# Substitutions in a minibinder for a Nudix hydrolase domain-containing protein

The target is a Nudix hydrolase domain-containing protein from the unclassified Parcubacteria group.

Target sequence: MITHQRHFACAVICRRTREGLQALVFESVTTNPRTGRAGKIKLKFPGGMQKGLETAFETMTREVQEETGLKVTGARRVYERESPENRKIIQFGFLVEIDDCTGVLHTRGMRDGNTTLSKPTWVDVRVILRGGLIDNHHRMFLAALRDFRRC

Starting binder: MDEYDRQVERMSREELKDLLARIAFDEGNLEVVRKIRGKGELTPAQKEFLREVIRRRYRYNPKVVEALLRLI

Co-folded model of the target and the binder:
């Protein structure tokens, strides 16, 4: 049982192209260790769990830098909800425009146990909407899209 | 005593004040950030804003709440 408040923070990093709006995601595949079968490709946004007494923005910027190589210099917080699986975890989502980032995207993926993550990849938001986001990222993504349209 | 409560007990007044400013920044209240980092005085409404945020964010960390509220 978690005995203290924690947060999880992710970024929907967007860019606009001639073909439309894209967001930065990872493709992830988890292999079942008992059967050797690869699961479905799922999409996830950069982000992760709080470490120490960092704020939500600091969690997001640290995880984005670690996972993508980008340094976020500006963002808008567009999502804050208690996790449905654990109400002691607050989920934060940030909208980040690529022009508020510096640095160079990682060019290779990574392996974490039974999960393979792609390099960070720009994907059309319409493709992301059609599926395969991991748990809890869908509502955050919708909030980011609504906030972006108001600008 | 948990990890975050132990961490806050090791922090100086300057470190706690910096944390408070970063919390205000995270909430998007730049006027409060400038007052905490500078010489401005918080209004009663601004103090209550910070108290509400602190109590909500650190509900399960009584030492963190206590330490930050002493600055206000």
């Amino acid at each position: 049982m978690i005995t203290h408040q924690r947060h999880f923070a992710c970024a929907v990093i967007c860019r606009r192209t001639r073909e439309g709006l894209q967001a930065l995601v990872f493709e992830s595949v988890t292999t079942n260790p008992r059967t050797g079968r690869a699961g479905k490709i799922k999409l996830k946004f950069p982000g992760g769990m709080q470490k120490g007494l960092e704020t939500a923005f600091e969690t997001m910027t640290r995880e984005v830098q670690e996972e993508t190589g980008l340094k976020v210099t500006g963002a808008r917080r567009v999502y804050e909800r208690e996790s449905p699986e654990n109400r002691k975890i607050i989920q934060f989502g940030f909208l980040v425009e690529i022009d508020d980032c510096t640095g160079v995207l990682h060019t290779r993926g990574m392996r974490d146990g039974n999960t393979t993550l792609s390099k960070p990849t720009w994907v059309d938001v319409r493709v992301i909407l059609r599926g395969g986001l991991i748990d809890n990222h869908h509502r955050m993504f919708l909030a980011a899209l609504r906030d972006f349209r108001r600008c | 005593m948990d990890e975050y409560d132990r961490q806050v007990e090791r922090m100086s007044r300057e470190e706690l004040k910096d944390l408070l400013a970063r919390i205000a920044f995270d909430e998007g209240n730049l006027e409060v950030v400038r007052k905490i980092r500078g010489k401005g005085e918080l209004t009663p409404a601004q103090k209550e804003f910070l108290r509400e945020v602190i109590r909500r964010r650190y509900r399960y960390n009584p030492k963190v709440v206590e330490a930050l509220l002493r600055l206000i």

All structures and binding effects here are computed rather than measured, and may be mistaken.

## Design 1: Y4H, M11H, R57Q, Y58L

Problem: Against the starting binder, our template, is Y4H/M11H/R57Q/Y58L predicted to be stronger, weaker or unchanged?

Solution: Much weaker, with no reliable placement in the model. In the template, binder Y4, in helix 1, lies against target R6, Q50, G52 and L53 and hydrogen-bonds to the G52 backbone. Binder R57 touches target F92, while binder M11 and Y58 graze target L53. Smaller side chains may loosen this fit, but no single substitution can be blamed.

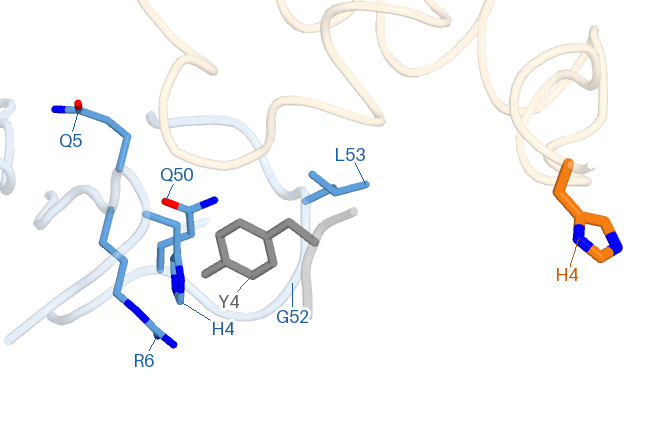
Y4H laid onto the template's pose near target H4, R6, Q50, G52 and L53, with the old side chain gray, the new one orange and target residues blue. Only one of the repeated predictions is pictured each time, with dashes for its possible hydrogen bonds; the description keeps to bonds found in a majority of the models.

## Design 2: L19F

Problem: What is the call on L19F: keep, cut or indifferent?

Solution: Keep; predicted binding improves. Binder L19, in helix 2, only just reaches L53 on a target loop, whereas phenylalanine rests against it. The larger ring probably buries more of this nonpolar side chain. F19 enters the template.

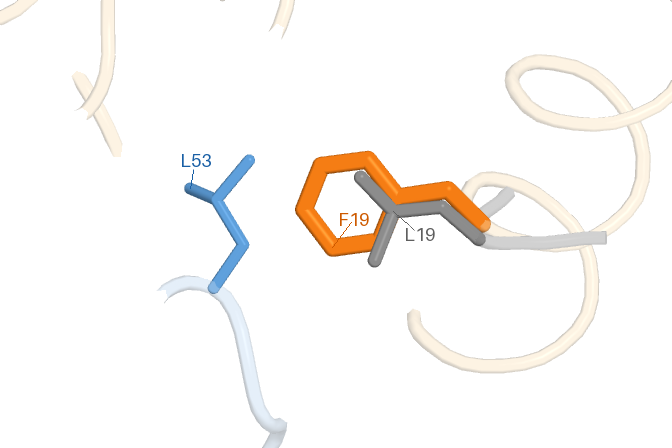
L19F beside target L53.

## Design 3: E9R, D26P

Problem: How does predicted affinity change with E9R/D26P?

Solution: It falls steeply, and no trustworthy complex emerges. Binder E9 has no lasting target contact. Binder D26, in helix 2, touches target T55 and A56, hydrogen-bonds to the backbone of A56 and F57, and holds target R77 through a salt bridge and its own backbone. Losing that carboxylate is the likelier cause, though the pair changes together.

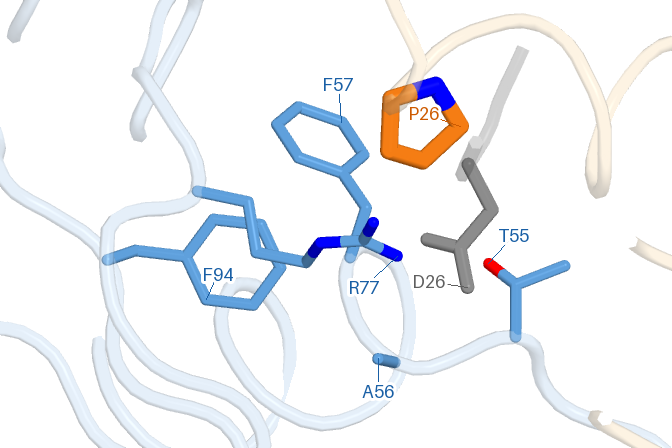
D26P with target T55, A56, F57 and R77.

## Design 4: Y4F, D26A, E27N, R57Y

Problem: What is the predicted binding consequence of Y4F/D26A/E27N/R57Y?

Solution: Decline. It is large, and the binder's position is uncertain. Binder D26 and E27 both lose the charge that pairs them with target R77, and Y4 loses its hydroxyl. R57Y removes a positive charge near target R77, but any relief is apparently outweighed.

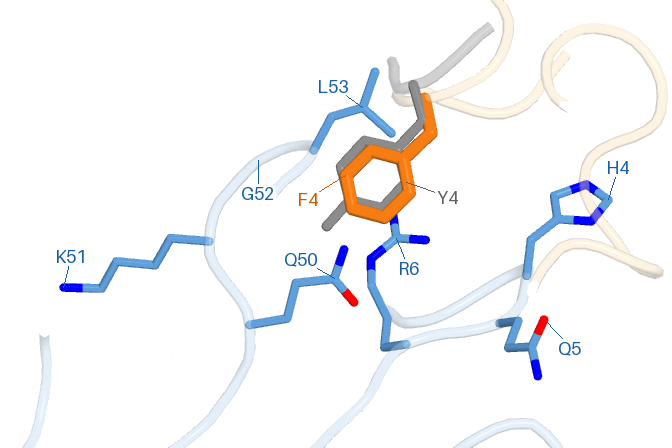
Y4F with target H4, R6, Q50, G52 and L53.

## Design 5: D2N, E27R, Y60R, V64Y

Problem: Does D2N/E27R/Y60R/V64Y belong with the stronger, weaker or unchanged binders?

Solution: Far weaker, by prediction, with no dependable pose. E27R turns a partner of target R77 into a like charge, and Y60R replaces a loop ring lying against target H4, Q5 and K88. Either could hurt. Binder D2 touches only target H4, and V64 has no persistent contact in this template.

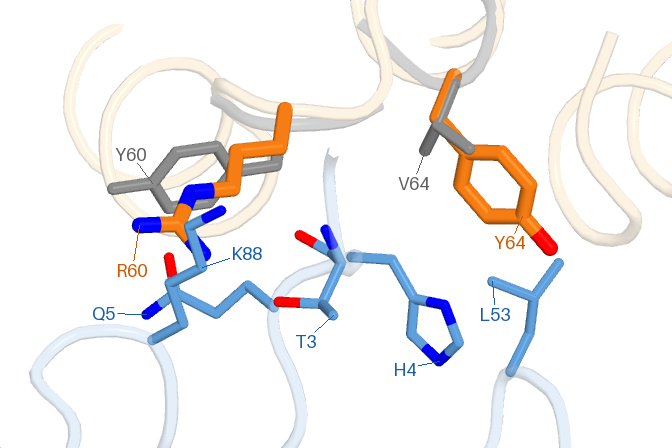
Y60R and V64Y laid onto the template's pose near target H4, Q5, L53 and K88.

## Design 6: D26L

Problem: Should we keep D26L, cut it, or be indifferent?

Solution: Cut; predicted binding worsens sharply, and the model cannot settle on a complex. Leucine resembles aspartate in size, but its side chain can neither pair with target R77 nor accept hydrogen bonds from the backbone of target A56 and F57. These residues begin a helix, so binder D26 probably caps their exposed amide groups.

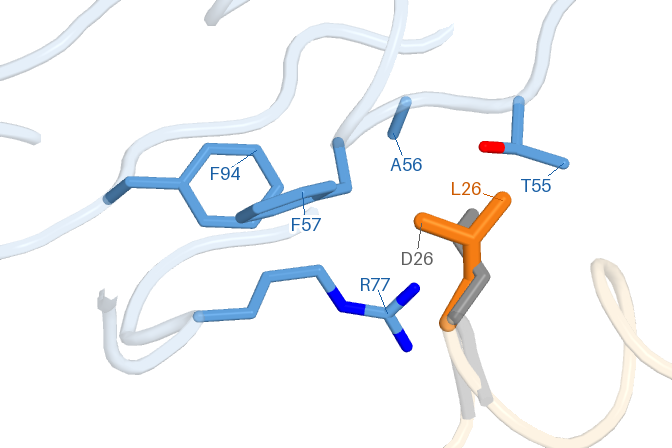
D26L laid onto the template's pose near target T55, A56, F57 and R77.

## Design 7: D2E, Y4S, Q7H, R22K

Problem: What happens to predicted affinity with D2E/Y4S/Q7H/R22K?

Solution: It drops heavily, leaving the pose in doubt. Serine cannot cover the surface that binder Y4 spans from target H4 to L53. Binder Q7's contact with target L53 and R22's salt bridge with target E58 are also at stake. D2E and R22K preserve charge, but that does not clear them.

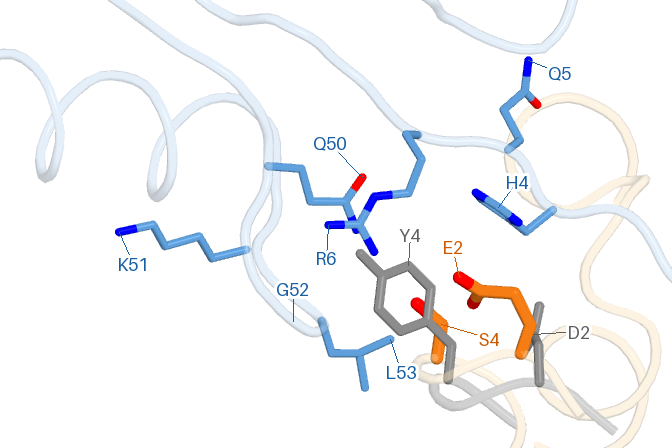
Y4S and D2E near target H4, R6, Q50, G52 and L53.

## Design 8: D26P

Problem: Which verdict describes the predicted effect of D26P alone?

Solution: Decline. The loss is severe and no credible pose remains, so Design 3 needs no contribution from E9R to explain it. Proline may distort binder helix 2, but leucine also fares badly, pointing to the missing carboxylate and its bonds with target A56, F57 and R77.

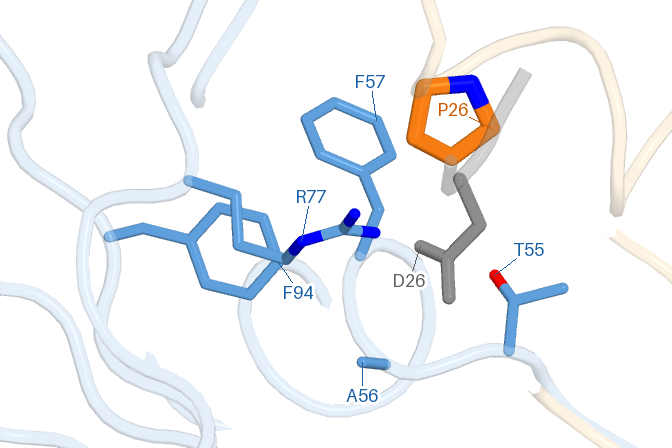
D26P alone, with target T55, A56, F57 and R77.

## Design 9: Y60R

Problem: Where does Y60R go: stronger binder, weaker binder or no change?

Solution: A much weaker predicted binder, without a convincing placement. Binder Y60 offers a broad, neutral ring to target H4, Q5 and K88. Arginine is flexible and brings positive charge toward that lysine, which plausibly spoils the fit. This substitution could by itself account for Design 5.

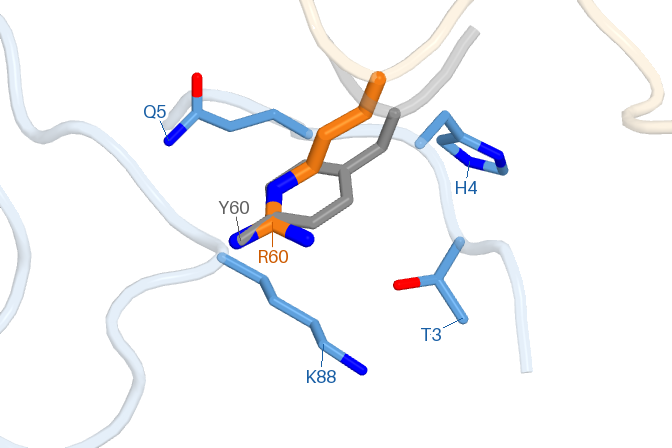
Y60R with target H4, Q5 and K88.

## Design 10: E27K, R56Y, R57M, V64A

Problem: Is E27K/R56Y/R57M/V64A one to keep, cut or shrug at?

Solution: Cut; predicted binding is far worse, and the arrangement is unresolved. Two salt bridges lose their charge pairing: binder E27 with target R77, and binder R56, in helix 4, with target E80. Trimming the noncontacting V64 and neutralizing R57 beside target R77 do not compensate, though individual effects remain unknown.

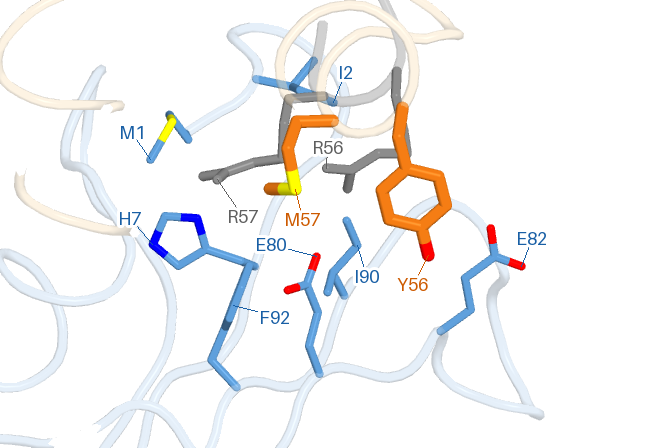
R57M and R56Y near target E80, E82, I90 and F92.

## Design 11: F19Y

Problem: How does predicted affinity respond to F19Y?

Solution: It rises. Binder Y19 retains the ring's contact with target L53 and adds a hydrogen bond to that residue's backbone. The hydroxyl seems to find a useful polar partner in this setting. Y19 joins the template.

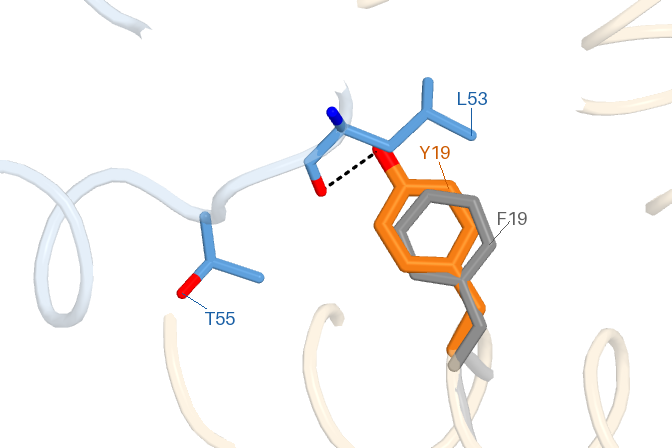
F19Y beside target L53 and T55.

## Design 12: Q7F, Y19T, D26V, R56N

Problem: What does Q7F/Y19T/D26V/R56N do to predicted binding?

Solution: Decline. The binder also adopts a different pose. Binder positions 7 and 19 leave target L53: F7 meets target V29, A38 and T116, while T19 touches target I41 and bonds to its backbone. Binder V26 merely brushes target R130, and N56 has no stable partner. The new contacts apparently cannot replace the old anchors.

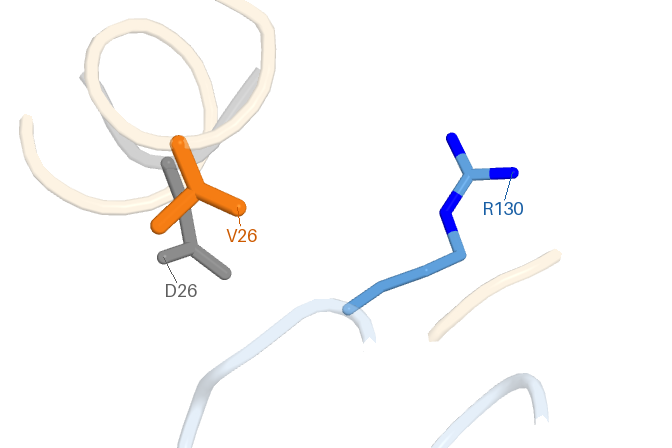
D26V near target R130, with the old binder laid onto the new pose.

## Design 13: N61S

Problem: Would you sort N61S as stronger, weaker or unchanged?

Solution: Weaker, the prediction says. Binder N61, in a loop, sits against target H4 and hydrogen-bonds to the backbone of target Q5. Serine hardly reaches either, so in this template it is probably too short to sustain the bond.

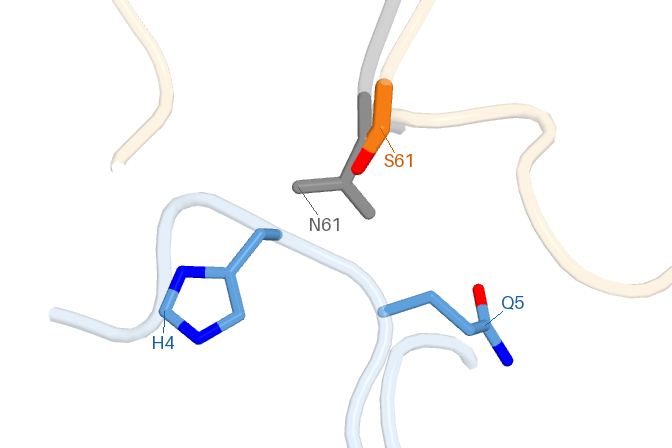
N61S beside target H4 and Q5.

## Design 14: E3S

Problem: What is your verdict on E3S: keep, cut or indifferent?

Solution: Cut; predicted binding worsens. Binder E3, near the N-terminus, has no consistent target contact, and serine only skims target H4. An unfavorable approach between binder E27 and target E80 also disappears. These contacts do not explain the decline.

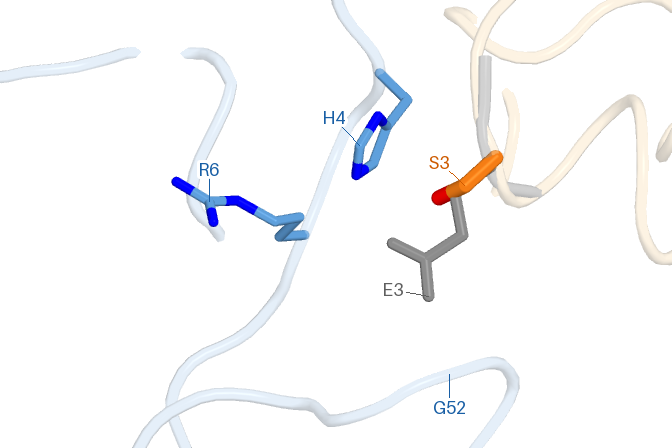
E3S near target H4, R6 and G52.

## Design 15: E3S, Y4N, F49L, N61S

Problem: Which way does predicted affinity move with E3S/Y4N/F49L/N61S?

Solution: It rises, and all four enter the template. Binder N4 gives up tyrosine's broad coverage but hydrogen-bonds to target R6, Q50 and the Q5 backbone, while still touching L53. Binder S3 now bonds to target H4 and R6. Binder S61 only grazes target Q5, and position 49 stays off the interface.

Elsewhere, binder D2 gains a bond to the target Q5 backbone, binder Q7 and M11 meet target G52 and L53 respectively, and binder Y60 leaves target H4. Since E3S and N61S each hurt alone, context matters. A new polar network around N4 is a plausible explanation, but Y4N is not isolated.

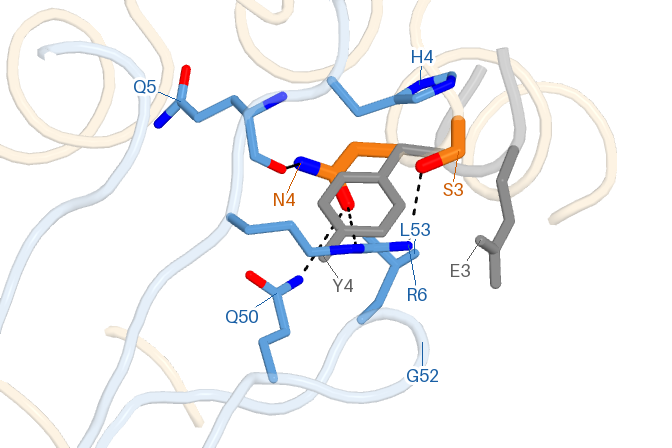
Y4N and E3S with target H4, Q5, R6, Q50, G52 and L53.

## Design 16: S3N, D26E, E27D, Y60H

Problem: What verdict sums up the predicted consequence of S3N/D26E/E27D/Y60H?

Solution: Decline. It is a major one, with no reliable docking. Binder positions 26 and 27 stay acidic but exchange lengths, possibly misaligning their bonds to target R77 and the nearby helix. Binder S3's bonds to target H4 and R6, and Y60's contacts with target Q5, R87 and K88, may also suffer. The causes cannot be separated.

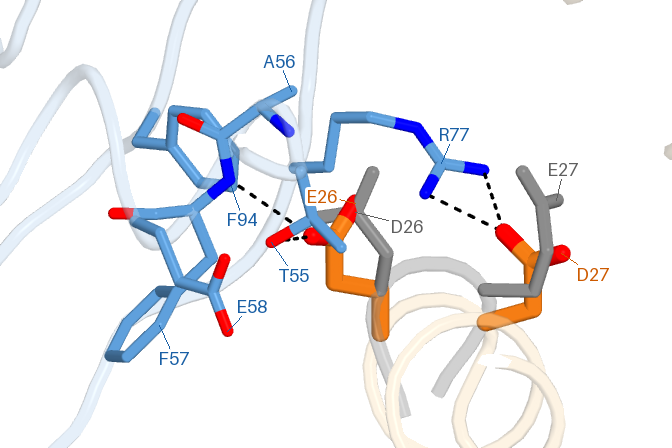
D26E and E27D near target T55, A56, F57 and R77.

## Design 17: R6E, Y19F

Problem: Into which bin does R6E/Y19F fall: stronger, weaker or no change?

Solution: Stronger, as modelled, and both are carried forward. Binder position 6 has no regular target contact before or after. Binder F19 stays against target L53 but loses the backbone hydrogen bond, and binder R22 now bonds to that backbone. Binder Y60 gains a bond to target E82, while the binder loses contacts from D2, S3 and D26 to target Q5, R6 and A56, respectively.

R22 may make the hydroxyl dispensable, and R6E may act indirectly through charge. Neither substitution earns the credit alone.

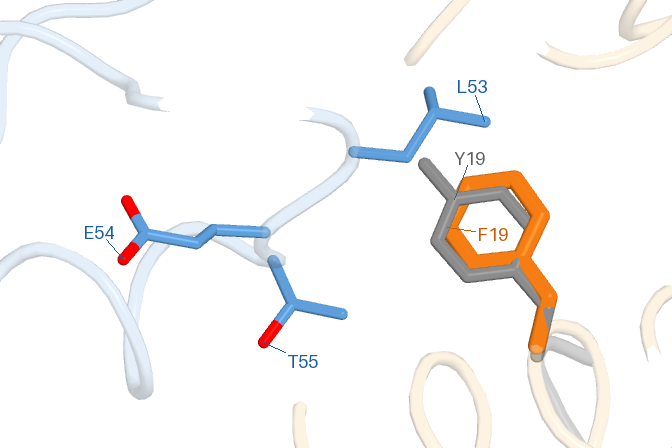
Y19F beside target L53, E54 and T55.

## What the target wants from a binder

Design 17 is the best overall, predicted to bind far better than the start, with a confidently modelled interface. It carries E3S, Y4N, R6E, L19F, F49L and N61S.

Final binder: MDSNDEQVERMSREELKDFLARIAFDEGNLEVVRKIRGKGELTPAQKELLREVIRRRYRYSPKVVEALLRLI

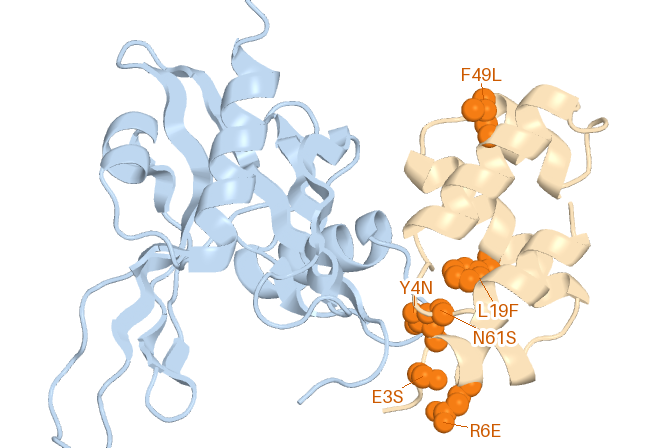
The final complex, with the target pale blue, the binder pale orange and side chains that differ from the start as orange spheres.

The predictions favor aspartate at binder position 26, beside the start of the target's helix and R77, and tyrosine at 60, against target Q5, E82, R87 and K88. They also favor an aromatic ring at 19 against target L53, which binder Q7 and M11 help surround. Whether that ring benefits from a hydroxyl appears to depend on context.

The best model pairs binder R22, E27, R56 and R59 with target E58, R77, E80 and E82, respectively, and sets binder F25 against target F57, though none is tested alone. Small polar residues at binder positions 3, 4 and 61 suit the target's H4, Q5 and Q50 region as part of a combination.

The predictions argue against leucine or proline at binder 26, arginine at 60, and either E3S or N61S in isolation. More tentatively, they discourage breaking the salt bridges or changing the lengths of the acids facing target R77.